Client: A phenylalanine juts from a helix of my target, the DNA-binding transcriptional regulator BolA from Alphaproteobacteria. What does a nanobody need to fit the site around it?

Target sequence: MSTSTDLFFNRPLAEIINKKLSEALNPSELDIQDQSHLHKGHSEAPETGESHFYILIVSSVFDGMTRVSRQKKVFDILKNELKEKIHALSLKTLTPEEYDSMKS

Starting nanobody: EVQLVESGGGLVQPGGSLTLSCAASGSISSDANNAWYRQAPGKKRELVAGIYILDRTYYMDSVKGRFTISRDNAKNSVYLQMNSLRAEDTAVYYCAAFDWDFPLGPSTYWGQGTLVTVSS

Predicted complex (target, then binder):
Amino acid sequence: MSTSTDLFFNRPLAEIINKKLSEALNPSELDIQDQSHLHKGHSEAPETGESHFYILIVSSVFDGMTRVSRQKKVFDILKNELKEKIHALSLKTLTPEEYDSMKS
Amino acid sequence: EVQLVESGGGLVQPGGSLTLSCAASGSISSDANNAWYRQAPGKKRELVAGIYILDRTYYMDSVKGRFTISRDNAKNSVYLQMNSLRAEDTAVYYCAAFDWDFPLGPSTYWGQGTLVTVSS
């Protein structure tokens, strides 16, 4: 139970992202990594909005959707956070079939 | 392995223009984000402009209206057009790429930098 989600729950933005994506996409895999500190190199003022998130989402909601359509769907779900708090977002949006193929 | 190489830096007078280029060698996902950072001597590296998935852009306040970030996926290149340059724009400019290299995980790539000097 106390896995990667516990690590992210000390960060309100990551918690918001997790909740919104889980509710909207019912993902079979959801991996949210806040890499903001890695990009800055030092403790910086967070008000610069240099948050950098890497998010892997595996969901059957993406079946039959183009990559661009998947990205637009994620952006719509997170539009408030992307407008105000997230500058760099790297996404990997996969169907379960695609995910299984890429693991080998 | 991905390498980013910046070019186009140089000496320019205030009010002048430069175009910075960033060419990637190796494979970067079409989903990657690109950005330009800069670092003046004795100062912290700061985000200047970013171009994100779906071509969404970001500019720091002091460069809005003067700088334009763009990319050409066919040439695997990112550009920063810098107009109306000021002395405070003097810095080493770095290209960055942020990608998810599944199954390896997130990856960040940095160039070695190109010097821009704005001086009369």

Consultant: That residue is target F75, and the site extends from its helix across the neighboring strands. Every structure and outcome here is computed, with no experimental confirmation. Numbering runs sequentially along each chain and follows no antibody scheme.

Client: What does S30D/I53Q do to the starting design?

Consultant: Binder S30 in CDR1 grazes target R67, while I53 in CDR2 rests against target Q71, F75 and L91. The pair is predicted to stabilize the complex and becomes the current lead. D30 forms a salt bridge with target R67, and binder D31 gains one with target K92. Q53 keeps the old packing and hydrogen-bonds to the backbone of target L91, which isoleucine's side chain cannot do. Either substitution could be responsible.

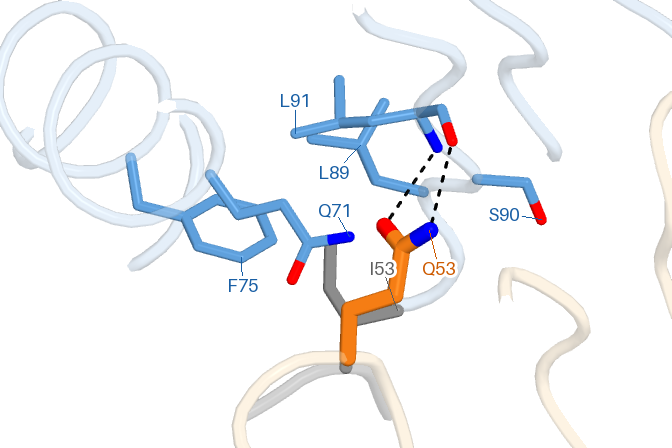
I53Q is shown near target Q71, F75 and L91, with the old side chain gray, the new one orange and target residues blue. The close-ups each come from a single predicted structure, whose polar contacts are dashed; the description keeps to bonds found in a majority of the models.

Client: And D31H/L54T/T108V?

Consultant: Binder D31 pairs with target R67 and K92, L54 lies against target Q71, K72 and F75, and T108 hydrogen-bonds to target Y54. This variant is a far poorer predicted binder, with no reliable placement on the target. Losing the negative charge between two basic residues may matter, but the three substitutions cannot be separated.

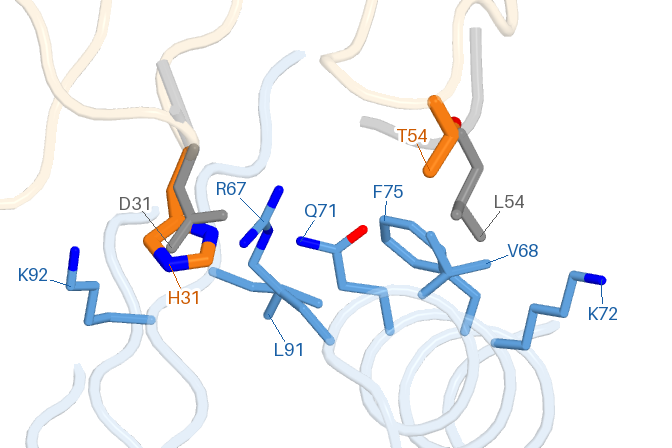
L54T and D31H are laid onto the earlier pose beside target R67, K72, F75 and K92.

Client: How about Y52V/P106G?

Consultant: Binder Y52 touches target A88, and P106 in CDR3 meets target Q33, Q35 and Y54. Together the substitutions are predicted to destabilize the complex greatly, leaving the pose uncertain. Valine may have too little reach, or glycine may loosen the loop.

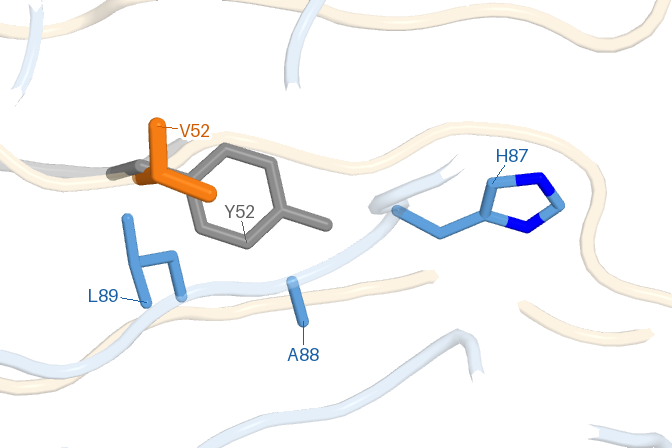
Y52V appears with target H87, A88 and L89.

Client: What about P106F alone?

Consultant: It replaces that same proline against target Q33, Q35 and Y54. The result is a better predicted binder and the new current lead. F106 contacts target Q33, Y54, I55 and L56, while binder W100 gains target L94, Y99 and M102. The larger ring probably covers the hydrophobic strand more fully, outweighing a few contacts lost elsewhere.

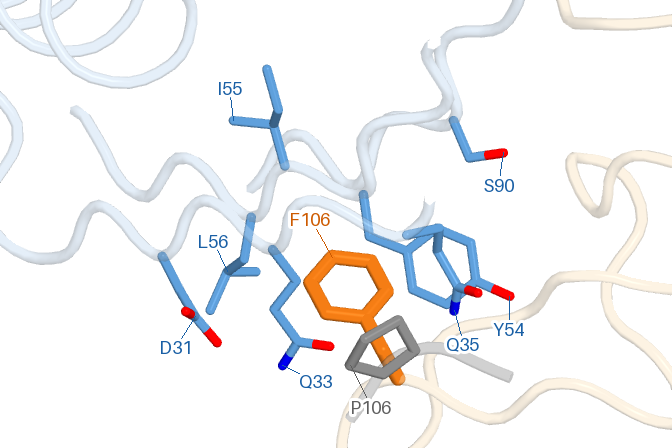
P106F is drawn with target Q33, Y54, I55 and L56.

Client: What happens with S29Y/Y52T?

Consultant: Binder S29 only brushes target K92, and Y52 sits against target A88. Predicted binding is much poorer. Y29 finds no lasting partner and T52 still touches target A88, but the nanobody shifts, drawing its L54 away from target Q71 and K72 and its R56 away from target F75. That reduced hold on the helix may explain the drop.

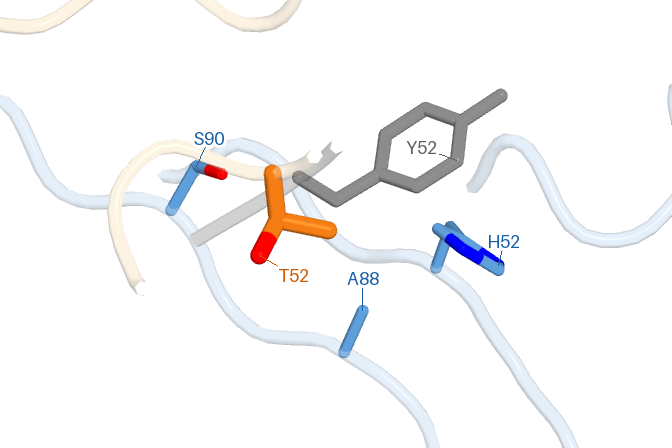
Y52T is shown by target H52, A88 and S90, with the old binder laid onto the new pose.

Client: And T57I/F102S?

Consultant: Binder T57 has no consistent target contact, whereas F102 leans on target M102 and K103. The variant is predicted to destabilize the complex. Neither new side chain engages the target, and binder W100 loses target L94, Y99 and M102. Other contacts form, however, so the cause is unclear.

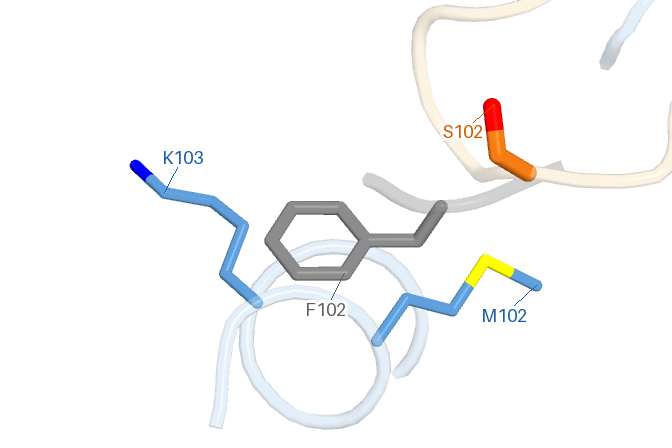
F102S appears beside target M102 and K103.

Client: How does D31M/Q53F fare?

Consultant: Binder D31 touches target R67 and pairs with target K92, while Q53 bonds to the backbone of target L91. This is a far poorer predicted binder, without a dependable pose. Both replacements are nonpolar, so losing the salt bridge, the hydrogen bond or both is a plausible cause.

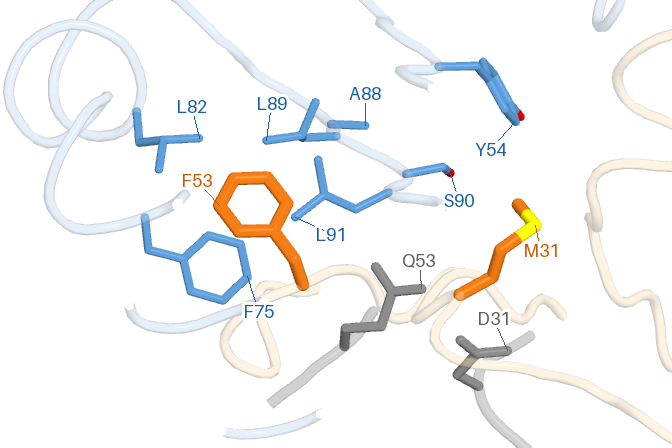
Q53F and D31M are shown with target F75, L89, S90 and L91.

Client: What about Y52M/F102D/T108L?

Consultant: Binder Y52 touches target A88, F102 meets target M102 and K103, and T108 hydrogen-bonds to target Y54. The combination is predicted to stabilize the complex, and all three carry forward. In a shifted pose, M52 reaches target A88 and L89, L108 meets target L38 and H39, and D102 has no steady partner. Binder D31 trades its salt bridge from target K92 to R67, and N33 regains a bond to the backbone of target L89. Flexible methionine may settle better along the strand, though no single substitution can take the credit.

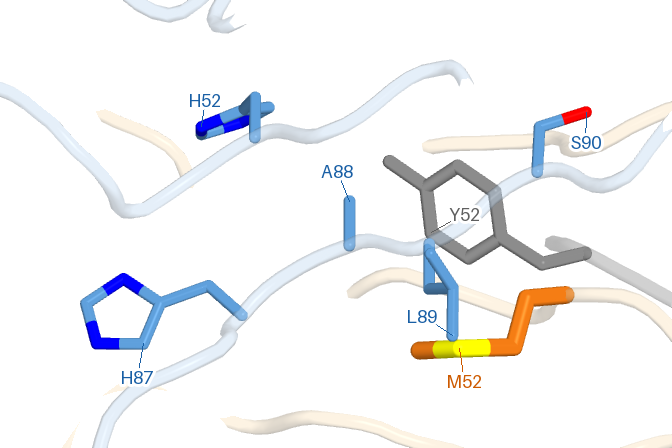
Y52M is drawn among target H87, A88 and L89.

Client: And N34M/L108T?

Consultant: Binder N34 makes no regular target contact, and L108 touches target L38 and H39. A better predicted binder results, and it becomes the current lead. M34 also stays off the target, and T108 keeps only target L38. Binder W100 recovers target L56 and F106 gains target S90, while D30 loses its salt bridge. The contacts do not clearly explain the improvement; M34 might act within the nanobody itself.

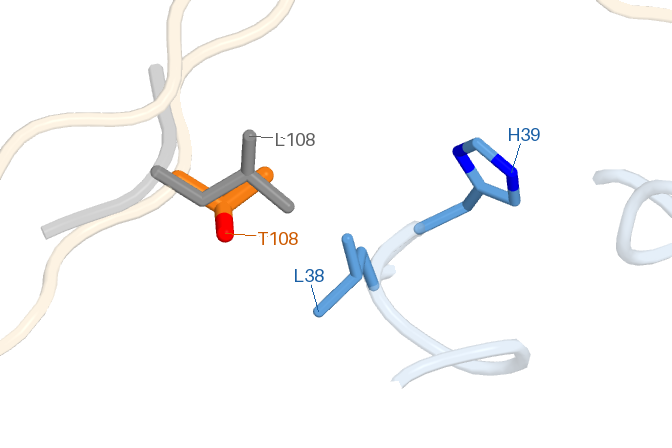
L108T appears next to target L38 and H39.

Client: What does N33M/W100D do?

Consultant: Binder N33 bonds to the backbone of target L89. W100 spans two target strands, Y54 to L56 and S90 to K92, hydrogen-bonding to S90 and the L91 backbone. Replacing both is predicted to destabilize the complex severely. The pose moves, with M33 against target H52 and A88, and D100 bonding to target R67 and K92. Those polar links probably cannot repay the loss of tryptophan's broad surface and asparagine's hydrogen bond.

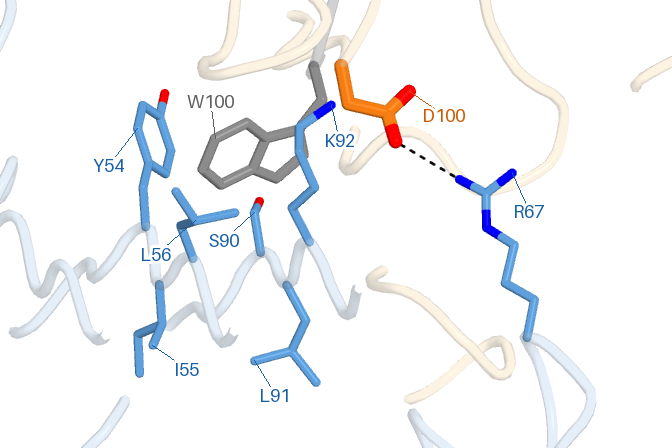
W100D is shown with target Y54, L56, R67 and K92.

Client: How about L54W?

Consultant: Binder L54 nestles against target Q71, K72 and F75 on the helix. Tryptophan there makes a far poorer predicted binder, with no trustworthy pose. As the only substitution, it suggests that this spot accommodates leucine but lacks room for a bulky double ring.

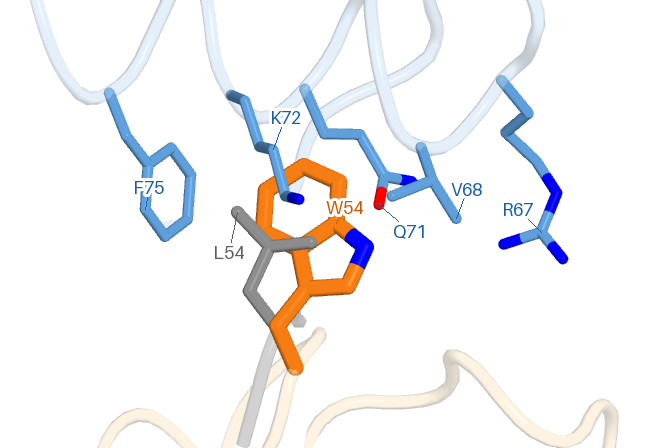
L54W is laid onto the earlier pose beside target Q71, K72 and F75.

Client: And D31Y/F98Y/P103Y?

Consultant: Binder D31 bonds to target R67 and Q71, F98 touches target L38, and P103 touches target M102. The three tyrosines are predicted to destabilize the complex greatly, and their contacts are uncertain. Every variant that removes D31 fares badly, which points to its charge, but each also carries other substitutions.

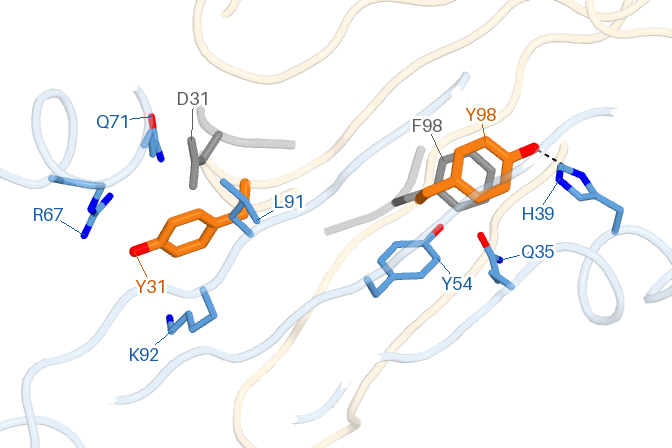
D31Y and F98Y appear with target H39, Y54, R67 and Q71.

Client: What if Q53I restores the starting residue?

Consultant: Binder Q53 fits against target Q71, S90 and L91 and bonds to the L91 backbone. The reversion is a much poorer predicted binder and cannot be placed with confidence. This isolates position 53: glutamine's amide probably satisfies a backbone group at the strand's edge, which a hydrocarbon would leave unpaired.

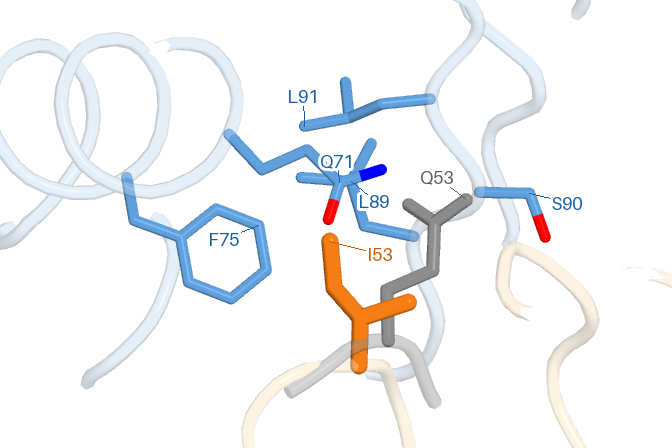
Q53I is drawn with target Q71, S90 and L91.

Client: What about M52Y/Q53L/F106P?

Consultant: Binder M52 contacts target F75, A88 and L89, Q53 holds the backbone of target L91, and F106 covers target Y54 and S90. A large destabilization is predicted. The nanobody shifts, putting Y52 by target H87 and A88, L53 by target F75 and L89 to L91, and P106 by target Q33 and Y54. Leucine supplies packing without the hydrogen bond, again suggesting that the amide matters, although both reversions may contribute.

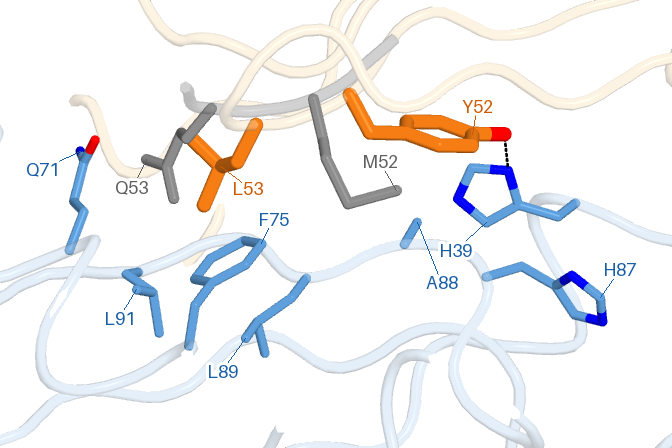
Q53L and M52Y are shown among target F75, H87, A88 and L91.

Client: And Q53W/W100I?

Consultant: Binder Q53 and W100 both bond to the backbone of target L91, and W100 also covers target Y54 to L56. The variant is a far poorer predicted binder, with no settled pose. Isoleucine's side chain cannot hydrogen-bond and tryptophan may crowd position 53, so either could be at fault.

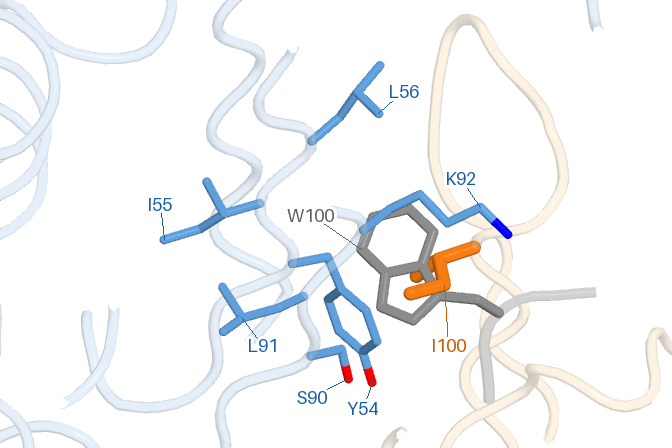
W100I appears with target Y54, L56, S90 and L91.

Client: How does M52F/W100Y compare?

Consultant: Binder M52 lies against target F75, A88 and L89, while W100 bridges the two strands. This pair is predicted to destabilize the complex sharply, and no convincing pose emerges. Tyrosine may miss tryptophan's reach and bonding geometry, or rigid phenylalanine may fit less well than methionine.

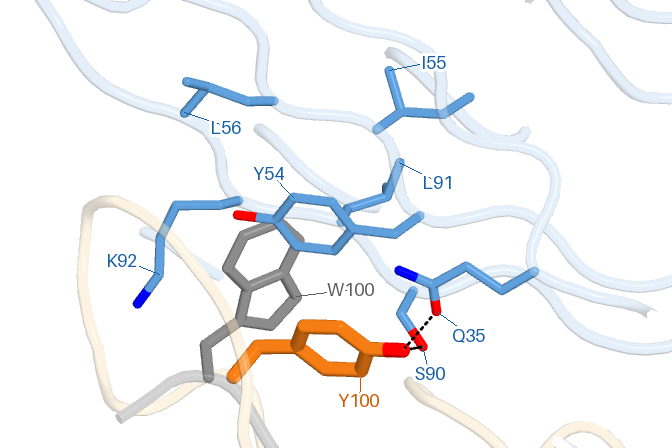
W100Y is drawn beside target Y54, L56, S90 and K92.

Client: What does N33V do?

Consultant: Binder N33 hydrogen-bonds to the backbone of target L89. With valine, the nanobody is a much poorer predicted binder. V33 touches target S90, but binder Q53 and W100 lose their packing there, and M52 loses target F75. Asparagine's bond probably helps align the surrounding loops.

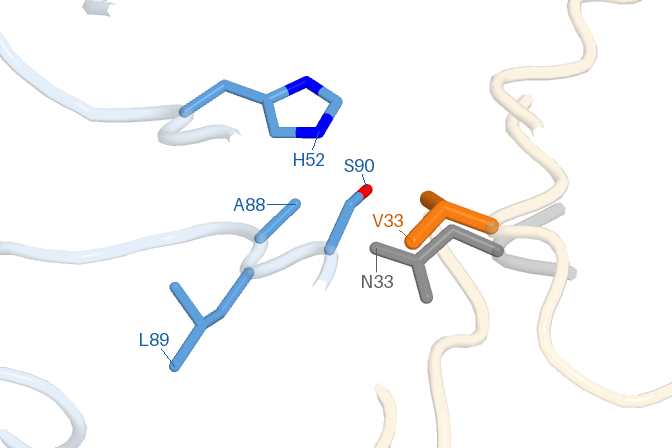
N33V is shown near target A88, L89 and S90.

Client: Which design comes out best overall?

Consultant: The one carrying S30D/N34M/Y52M/I53Q/F102D/P106F, with position 108 back at threonine. It is a far better predicted binder than the start, and its interface is modelled with confidence.

Final sequence: EVQLVESGGGLVQPGGSLTLSCAASGSISDDANMAWYRQAPGKKRELVAGIMQLDRTYYMDSVKGRFTISRDNAKNSVYLQMNSLRAEDTAVYYCAAFDWDDPLGFSTYWGQGTLVTVSS

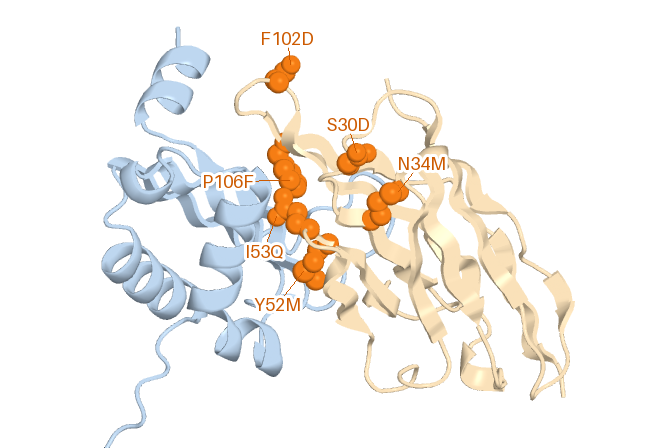
The whole final complex shows the target in pale blue, the binder in pale orange and the side chains that differ from the start as orange spheres.

Client: So what does this target want from a binder?

Consultant: The predictions favor hydrogen bonds to its strand backbone, surrounded by well-fitted packing. Binder N33 and Q53 supply amides to target L89 and L91, and a nonpolar substitution at either alone is very costly. Across the strands, aromatic surface is favored: binder F106 has direct support, while W100 combines broad packing with hydrogen bonds, though it is only ever replaced alongside other residues.

At the helix, the predictions favor leucine at binder position 54 against target Q71, K72 and F75. Less certainly, they favor flexible methionine at binder position 52 and aspartate at 31, facing target R67. Binder D30, M34 and D102 arrive with other substitutions, so their own value is unknown. The changes to avoid are trading those polar anchors for hydrophobic side chains, shrinking W100 and putting a bulky ring at position 54.